# Mutations at the interface of a minibinder and a Kitasatospora recombinase

A site that mixes nonpolar side chains with serine, threonine and arginine poses a chemical problem: a binder must cover the greasy surface without stranding polar groups away from water. Such a site, formed by helices and neighboring loops of a recombinase family protein from Kitasatospora, was addressed here with a 74-residue minibinder. All structures and binding effects were computed, and none has been tested experimentally.

Target sequence: MTLSPARARAAIYLRCYPYDRWEMLSQLHALQDHAAALGLACPRVLIDSVGSSCLERAGLRSLLAMAAAGDVDTVLVPGPWAFSLDEPTARSVAGFLHSTGAQVVELPRGLCAA

Starting binder: GERAVRIIRELAKEGSDDPEKRERVWRSLEEEARRGASVEDLEEVTALYPEYRGDAALADILVNYFLLVLEANQ

Folding the sequences together gives this model.
Amino acid sequence: MTLSPARARAAIYLRCYPYDRWEMLSQLHALQDHAAALGLACPRVLIDSVGSSCLERAGLRSLLAMAAAGDVDTVLVPGPWAFSLDEPTARSVAGFLHSTGAQVVELPRGLCAA
Amino acid sequence: GERAVRIIRELAKEGSDDPEKRERVWRSLEEEARRGASVEDLEEVTALYPEYRGDAALADILVNYFLLVLEANQ
Repeated sequence: MTLSPARARAAIYLRCYPYDRWEMLSQLHALQDHAAALGLACPRVLIDSVGSSCLERAGLRSLLAMAAAGDVDTVLVPGPWAFSLDEPTARSVAGFLHSTGAQVVELPRGLCAA
Repeated sequence: GERAVRIIRELAKEGSDDPEKRERVWRSLEEEARRGASVEDLEEVTALYPEYRGDAALADILVNYFLLVLEANQ
């Protein structure tokens, strides 16, 4: 296992469907603030705004590819529903990220703008 | 699951740099996904990732298989 010794490489993953620009920016800002509070520099931002199949979610595909390449250590999401509203599917995505050595960090409930 | 794990492990042992072998392996994995691989079966497949760290071709196969199984089960 190879870890970045001093800093985690971070990504933010959001799913905003149906698309709402104001809600998306609110969630993004909350996640960027949380990343900063954790000392995570400049997370890569990946956003999906389609309600279609997992194969058409380019942000999710990029996230999984980055994790598999060892290019991300921390993934920030507003909650597990960003991966899927189907709980077993959301758990499988989180499990994949975990198996690559990445950790999944959710917003604390008080910080999630709901 | 268990069959997909064996397919992936065999490719990893023999090396993933042969494009024709990779294509045959991918077709076998695609068939497994469409025959009814479940989301729950993915845990065993994703546990293989530490063995593939640094092998971009195998990592790509893992990501594509993972997404295909998720799509087949939505």

Each candidate was compared with the parent sequence, meaning the best design up to that point. Mutations always refer to the binder, which met the target mainly through its helices 3 and 4.

## Contacts along helices 3 and 4

The first candidate was V39A/Q74I. V39, in helix 3, had packed against target P88 and hydrogen-bonded through backbone to target S92, while the terminal Q74 had grazed target S53 and C54. With both mutations in place, predicted binding fell. No reliable pose emerged, so the cause was uncertain, although alanine would offer the proline ring less nonpolar surface.

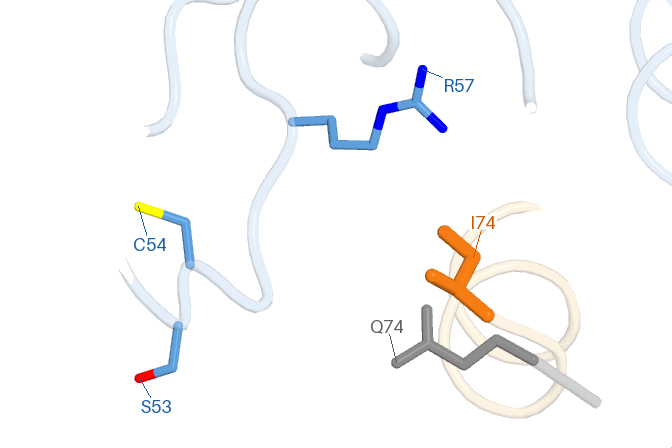
Q74I near target S53, C54 and R57, with the old side chain in gray, the new one in orange and target residues in blue. The close-ups each come from a single predicted structure, whose polar contacts are dashed; the text counts only contacts that most of the models share.

Y49F/V63A altered both helices. Y49 had rested on target A68, S99 and T100 and hydrogen-bonded to the A68 backbone; V63 had contacted target L64 and F96. The pair was notable for leaving modeled binding about the same, and it was not retained. F49 lost the hydrogen bond but added target F96 to its packing, while A63 lay against target L64 and A65. The tyrosine hydroxyl therefore seemed dispensable in this combination.

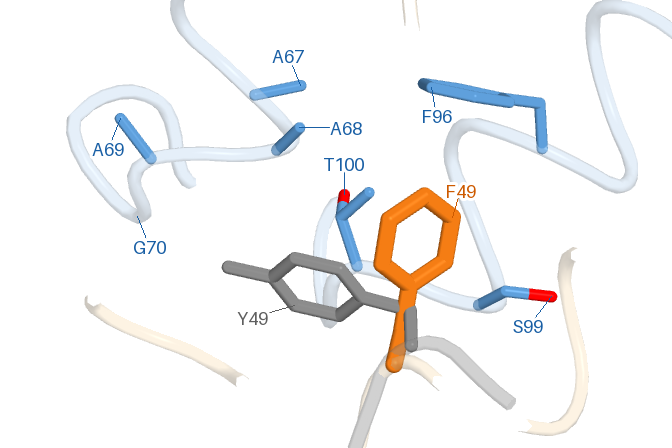
Y49F beside target A68, F96, S99 and T100.

In E40A/F66Y, E40 had only brushed target P88, whereas F66 of helix 4 had sat among target L64, S92, V93 and F96. Engineered into the parent sequence, these mutations loosened predicted binding. A40 made no lasting contact, and Y66 kept the packing while adding hydrogen bonds to target S92 and the V93 backbone. Those bonds may not have repaid the cost of removing a hydroxyl from water, though E40A could also have contributed.

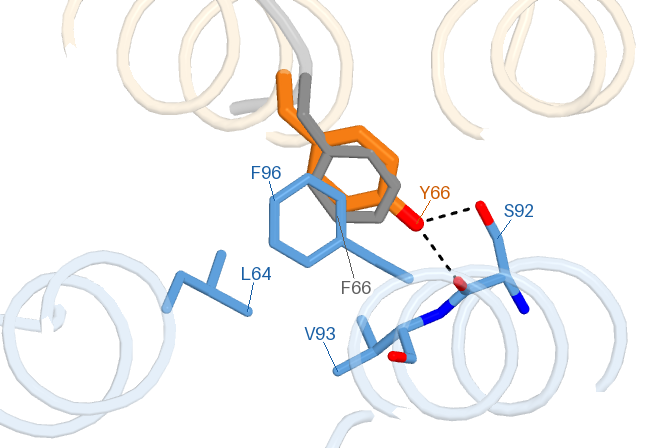
F66Y among target L64, S92, V93 and F96.

Y49K/E71L replaced the ring lying on target A68, S99 and T100, along with a helix 4 glutamate that had hydrogen-bonded to target S53 and the C54 backbone and touched L55. For this pair, the model expected binding to fall. The binder could not be placed with confidence. Plausibly, lysine was a poor substitute for a flat ring and leucine could not replace the polar contacts.

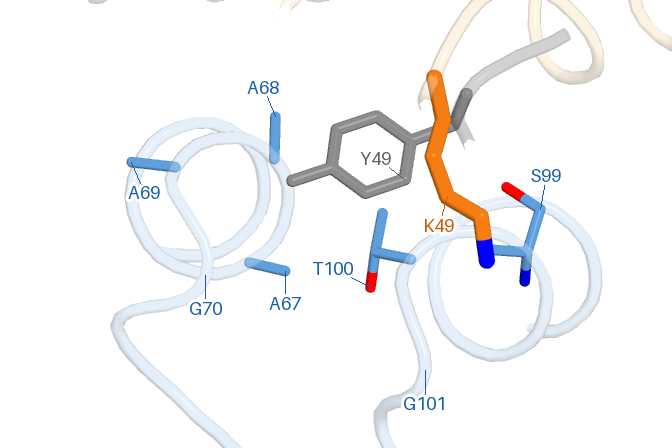
Y49K near target A68, S99 and T100.

Y49F/L67M again removed the hydroxyl that bonded to the target A68 backbone, and also changed a helix 4 leucine that had leaned on target R61 and L64. This binder was predicted to outbind the parent sequence by a wide margin, and it became the new parent. F49 again reached target F96, and M67 extended its packing to target L60. Binder L42 picked up target S92 and Q74 bonded to target R15, although E71 lost its earlier hydrogen bonds. Fuller nonpolar coverage was a likely explanation, but neither mutation was tested alone.

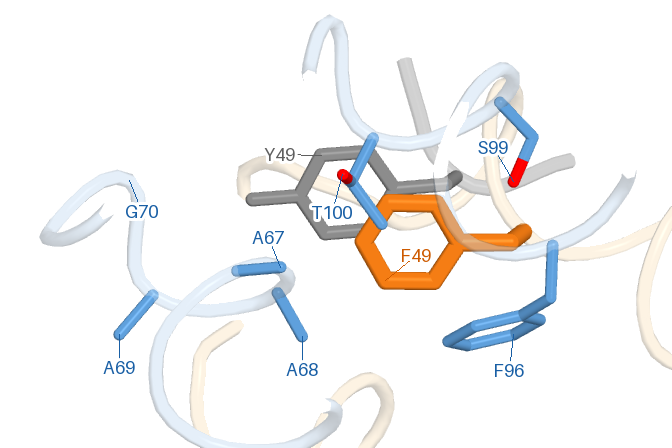
Y49F with target A68, F96, S99 and T100.

## Helix 4 and its surroundings

R53K/M67Y changed a loop arginine that had hydrogen-bonded to the target S99 backbone, and the methionine lying on target L60, R61 and L64. With these mutations in place, computed binding rose, and both were carried forward. K53 held no stable contact, while Y67 packed on target R61 and L64 and hydrogen-bonded to the target R57 backbone. Tyrosine probably suited this boundary between helix and loop by combining a packing surface with a polar tip, though its contribution was not separated from that of R53K.

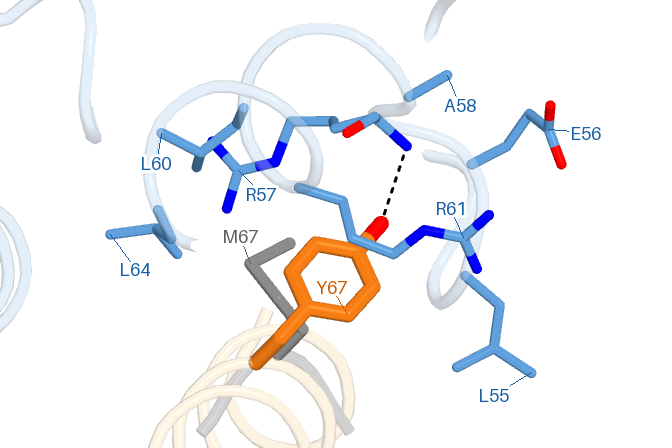
M67Y beside target R57, L60, R61 and L64.

Of the residues changed in L48V/V63A/N64R, only V63 had consistently touched the target in this parent, at L64, A68 and F96. The combination had little effect on predicted binding and was set aside. A63 retained only target F96, and neither V48 nor R64 engaged the target. The extra reach of valine appeared to matter little.

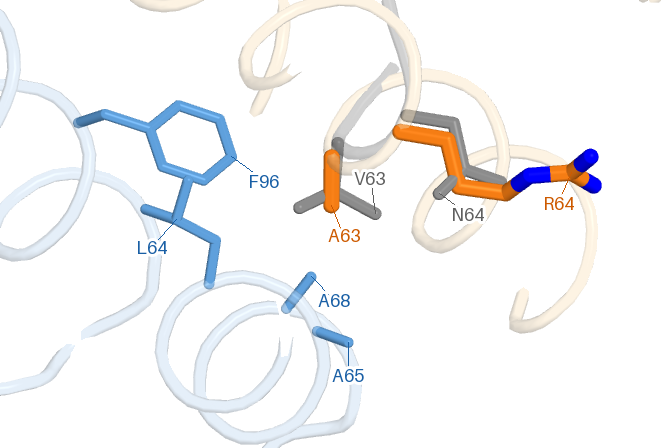
V63A and N64R near target L64, A65, A68 and F96.

Y67W/Q74V replaced residues that had each hydrogen-bonded to target R57, with Y67 also packing on target R61 and L64. Introduced into the parent sequence, the pair weakened modeled binding. W67 spread across target R57, L60, R61 and L64 without the hydrogen bond, and V74 made only glancing contact with target C54 and R57. The larger ring apparently did not compensate for the lost polar interactions.

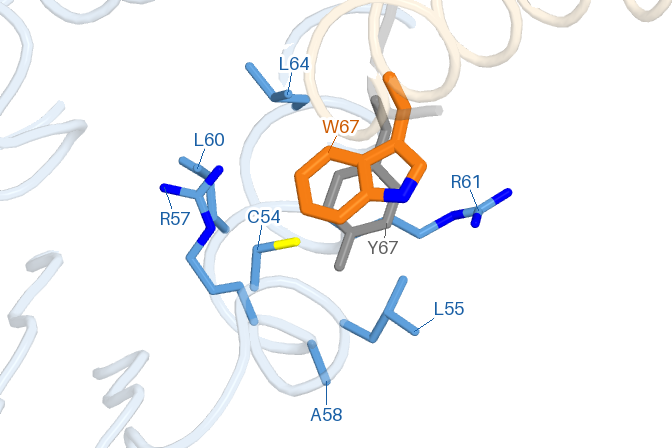
Y67W against target R57, L60, R61 and L64.

A56P/V63A paired a mutation early in helix 4, where A56 had no regular target contact, with shortening of the valine that touched target L64, A68 and F96. The model expected binding to hold, and the parent was kept. P56 stayed off the interface and A63 again touched only target F96. New contacts from Y67 to target R57 and from N73 to target T89 may have offset the lost packing.

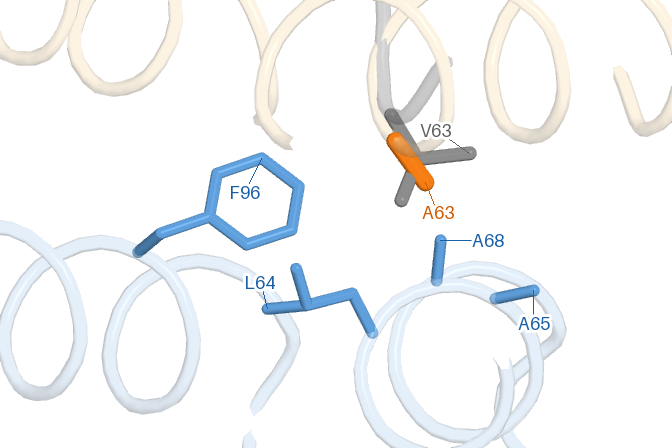
V63A near target L64, A65, A68 and F96.

## The surface around target F96 and its flanks

V39T/V45E/F66I altered the valine on target P88, another at the fringe of target F96, and the phenylalanine set against target L64, V93 and F96. The resulting binder was predicted to underperform the parent sequence severely. No dependable pose was obtained. Added polarity near nonpolar surface and loss of the aromatic ring were both credible causes.

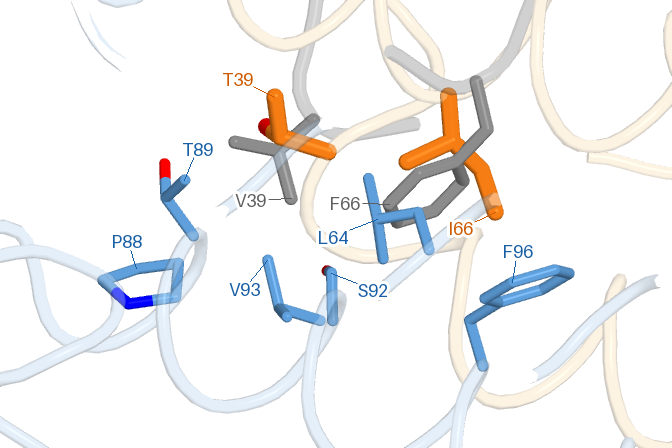
V39T and F66I with target L64, P88, S92, V93 and F96.

F66L/Y67R exchanged adjacent rings: F66 had contacted target L64, V93 and F96, and Y67 had packed on target R61 and L64 while bonding to the R57 backbone. With both replaced, predicted binding fell sharply, and the binding geometry was again uncertain. Leucine may have underfilled the space left by phenylalanine, and arginine would have brought positive charge close to target R57 and R61.

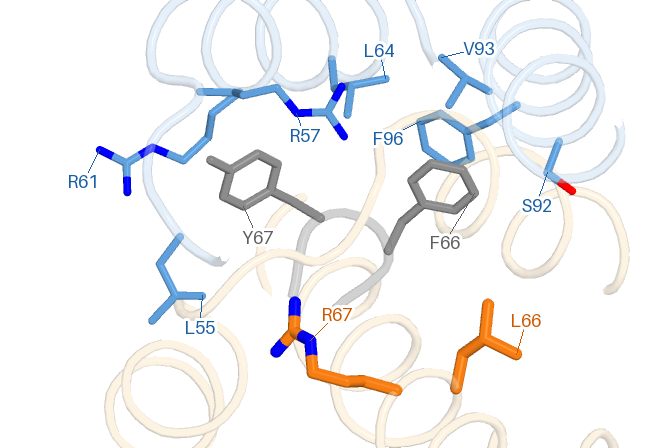
F66L and Y67R, overlaid on the parent's pose, near target R57, R61, L64, V93 and F96.

In F49I/E71N, F49 had covered target A68, F96, S99 and T100, and E71 had formed a salt bridge with target R57 in this parent. The pair impaired modeled binding. I49 no longer reached target A68, and N71 merely skimmed target L55. Reduced coverage, loss of the charge pair, or both could have been responsible.

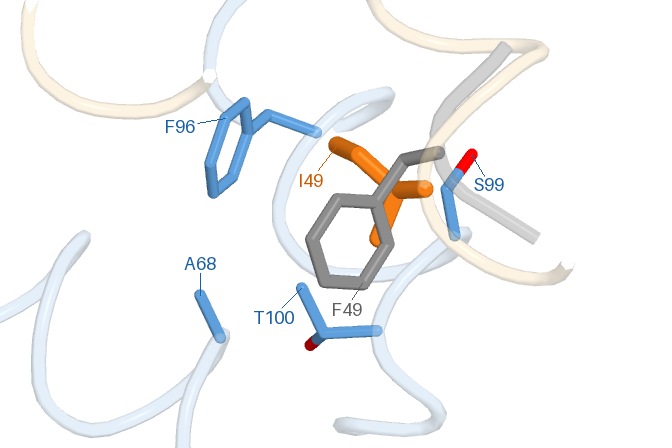
F49I beside target A68, F96, S99 and T100.

E43D/F49Y shortened a helix 3 glutamate that had hydrogen-bonded to target S92, and restored the hydroxyl to the ring on target A68, F96, S99 and T100. Built into the parent sequence, these mutations loosened predicted binding. D43 kept its hydrogen bond and Y49 regained the one to the target A68 backbone, but binder P50 lost target S99 and V63 lost target A68. The mutated residues' own contacts did not explain the decline.

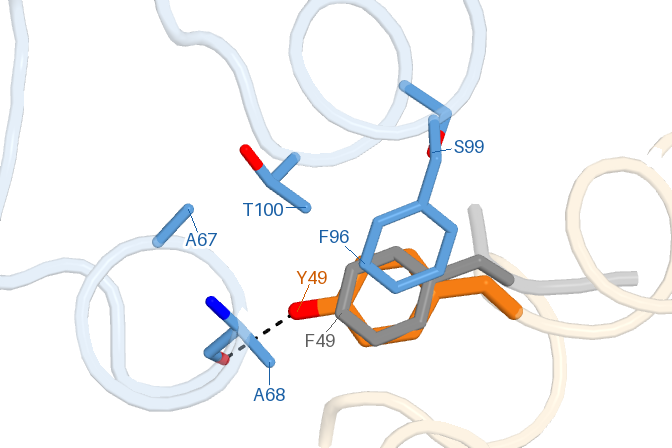
F49Y with target A68, F96, S99 and T100.

L42V/F49E changed a helix 3 leucine resting on target S92 and the same ring on target A68, F96, S99 and T100. The model expected binding to fall steeply. The binder shifted: E49 had no persistent contact, V42 moved onto target F96, and V39 left target P88 for S92. A carboxylate was probably ill suited to the uncharged patch that the ring had covered, although the shorter residue 42 may also have disturbed the fit.

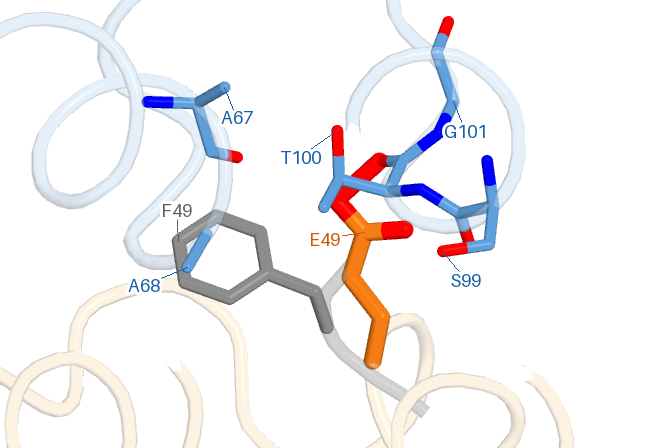
F49E near target A68, S99 and T100, with the parent binder overlaid on the new pose.

## The edges of the interface

E71W/Q74T replaced the glutamate that had formed a salt bridge with target R57 and the glutamine that had hydrogen-bonded to it. This binder was predicted to fall far short of the parent sequence. W71 packed on target C54 and L55 and bonded to the L55 backbone, while T74 scarcely reached target S84. These contacts seemed a poor exchange for polar partners of the arginine.

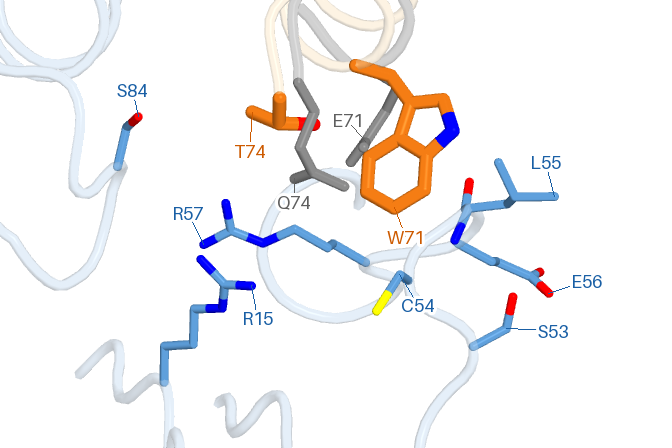
E71W and Q74T near target C54, L55, R57 and S84.

E10D/P50R/V63A combined mutations of E10 in helix 1, which had no sustained target contact, P50, which had touched target S99, and V63, which had met target L64, A68 and F96. With all three in place, predicted binding rose, and the candidate was adopted. D10 stayed clear of the target, R50 packed on target S99, and A63 kept only target F96. Binder K53 gained a hydrogen bond to the target S99 backbone, Y67 packed on target R57, and N73 bonded to target T89. Because earlier candidates containing V63A had been neutral, a local adjustment around R50 and K53 was a reasonable but unproven explanation.

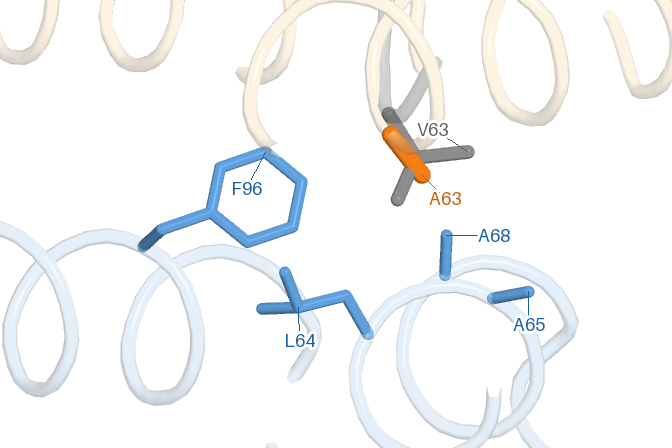
V63A beside target L64, A65, A68 and F96.

## What the predictions favored

The best design carried E10D/Y49F/P50R/R53K/V63A/L67Y. Its interface was modeled with confidence, and its predicted binding was far better than that of the starting binder.

Final binder: GERAVRIIRDLAKEGSDDPEKRERVWRSLEEEARRGASVEDLEEVTALFREYKGDAALADILANYFYLVLEANQ

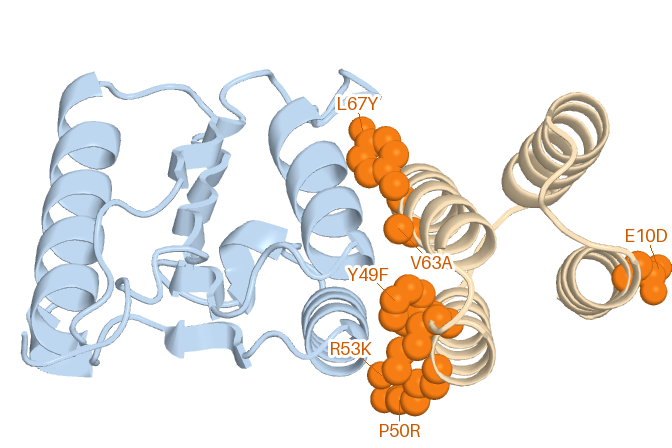
The final complex, with the target in pale blue, the binder in pale orange and side chains differing from the start as orange spheres.

Every candidate carried several mutations, so preferences at single positions remained inferences. The predictions favored a nonpolar center, with phenylalanine at binder positions 49 and 66 meeting target F96, supported by binder T46 and flanked by V39 on target P88, L42 on target S92 and L70 on target L60 and V93. Alanine sufficed at binder position 63. At position 67 they favored tyrosine, which could pack on target R61 and L64 while bonding to the R57 backbone.

Around this center, the models favored polar partners: binder E71 and Q74 toward target R57, with E43, K53, N64 and N73 bonding to target S92, S99, R61 and T89, respectively. The combinations to avoid were those that put charge at binder position 49, replaced F66, placed arginine or tryptophan at 67, or gave up the carboxylate at 71. Extra hydrogen bonds or larger rings did not by themselves ensure stronger predicted binding.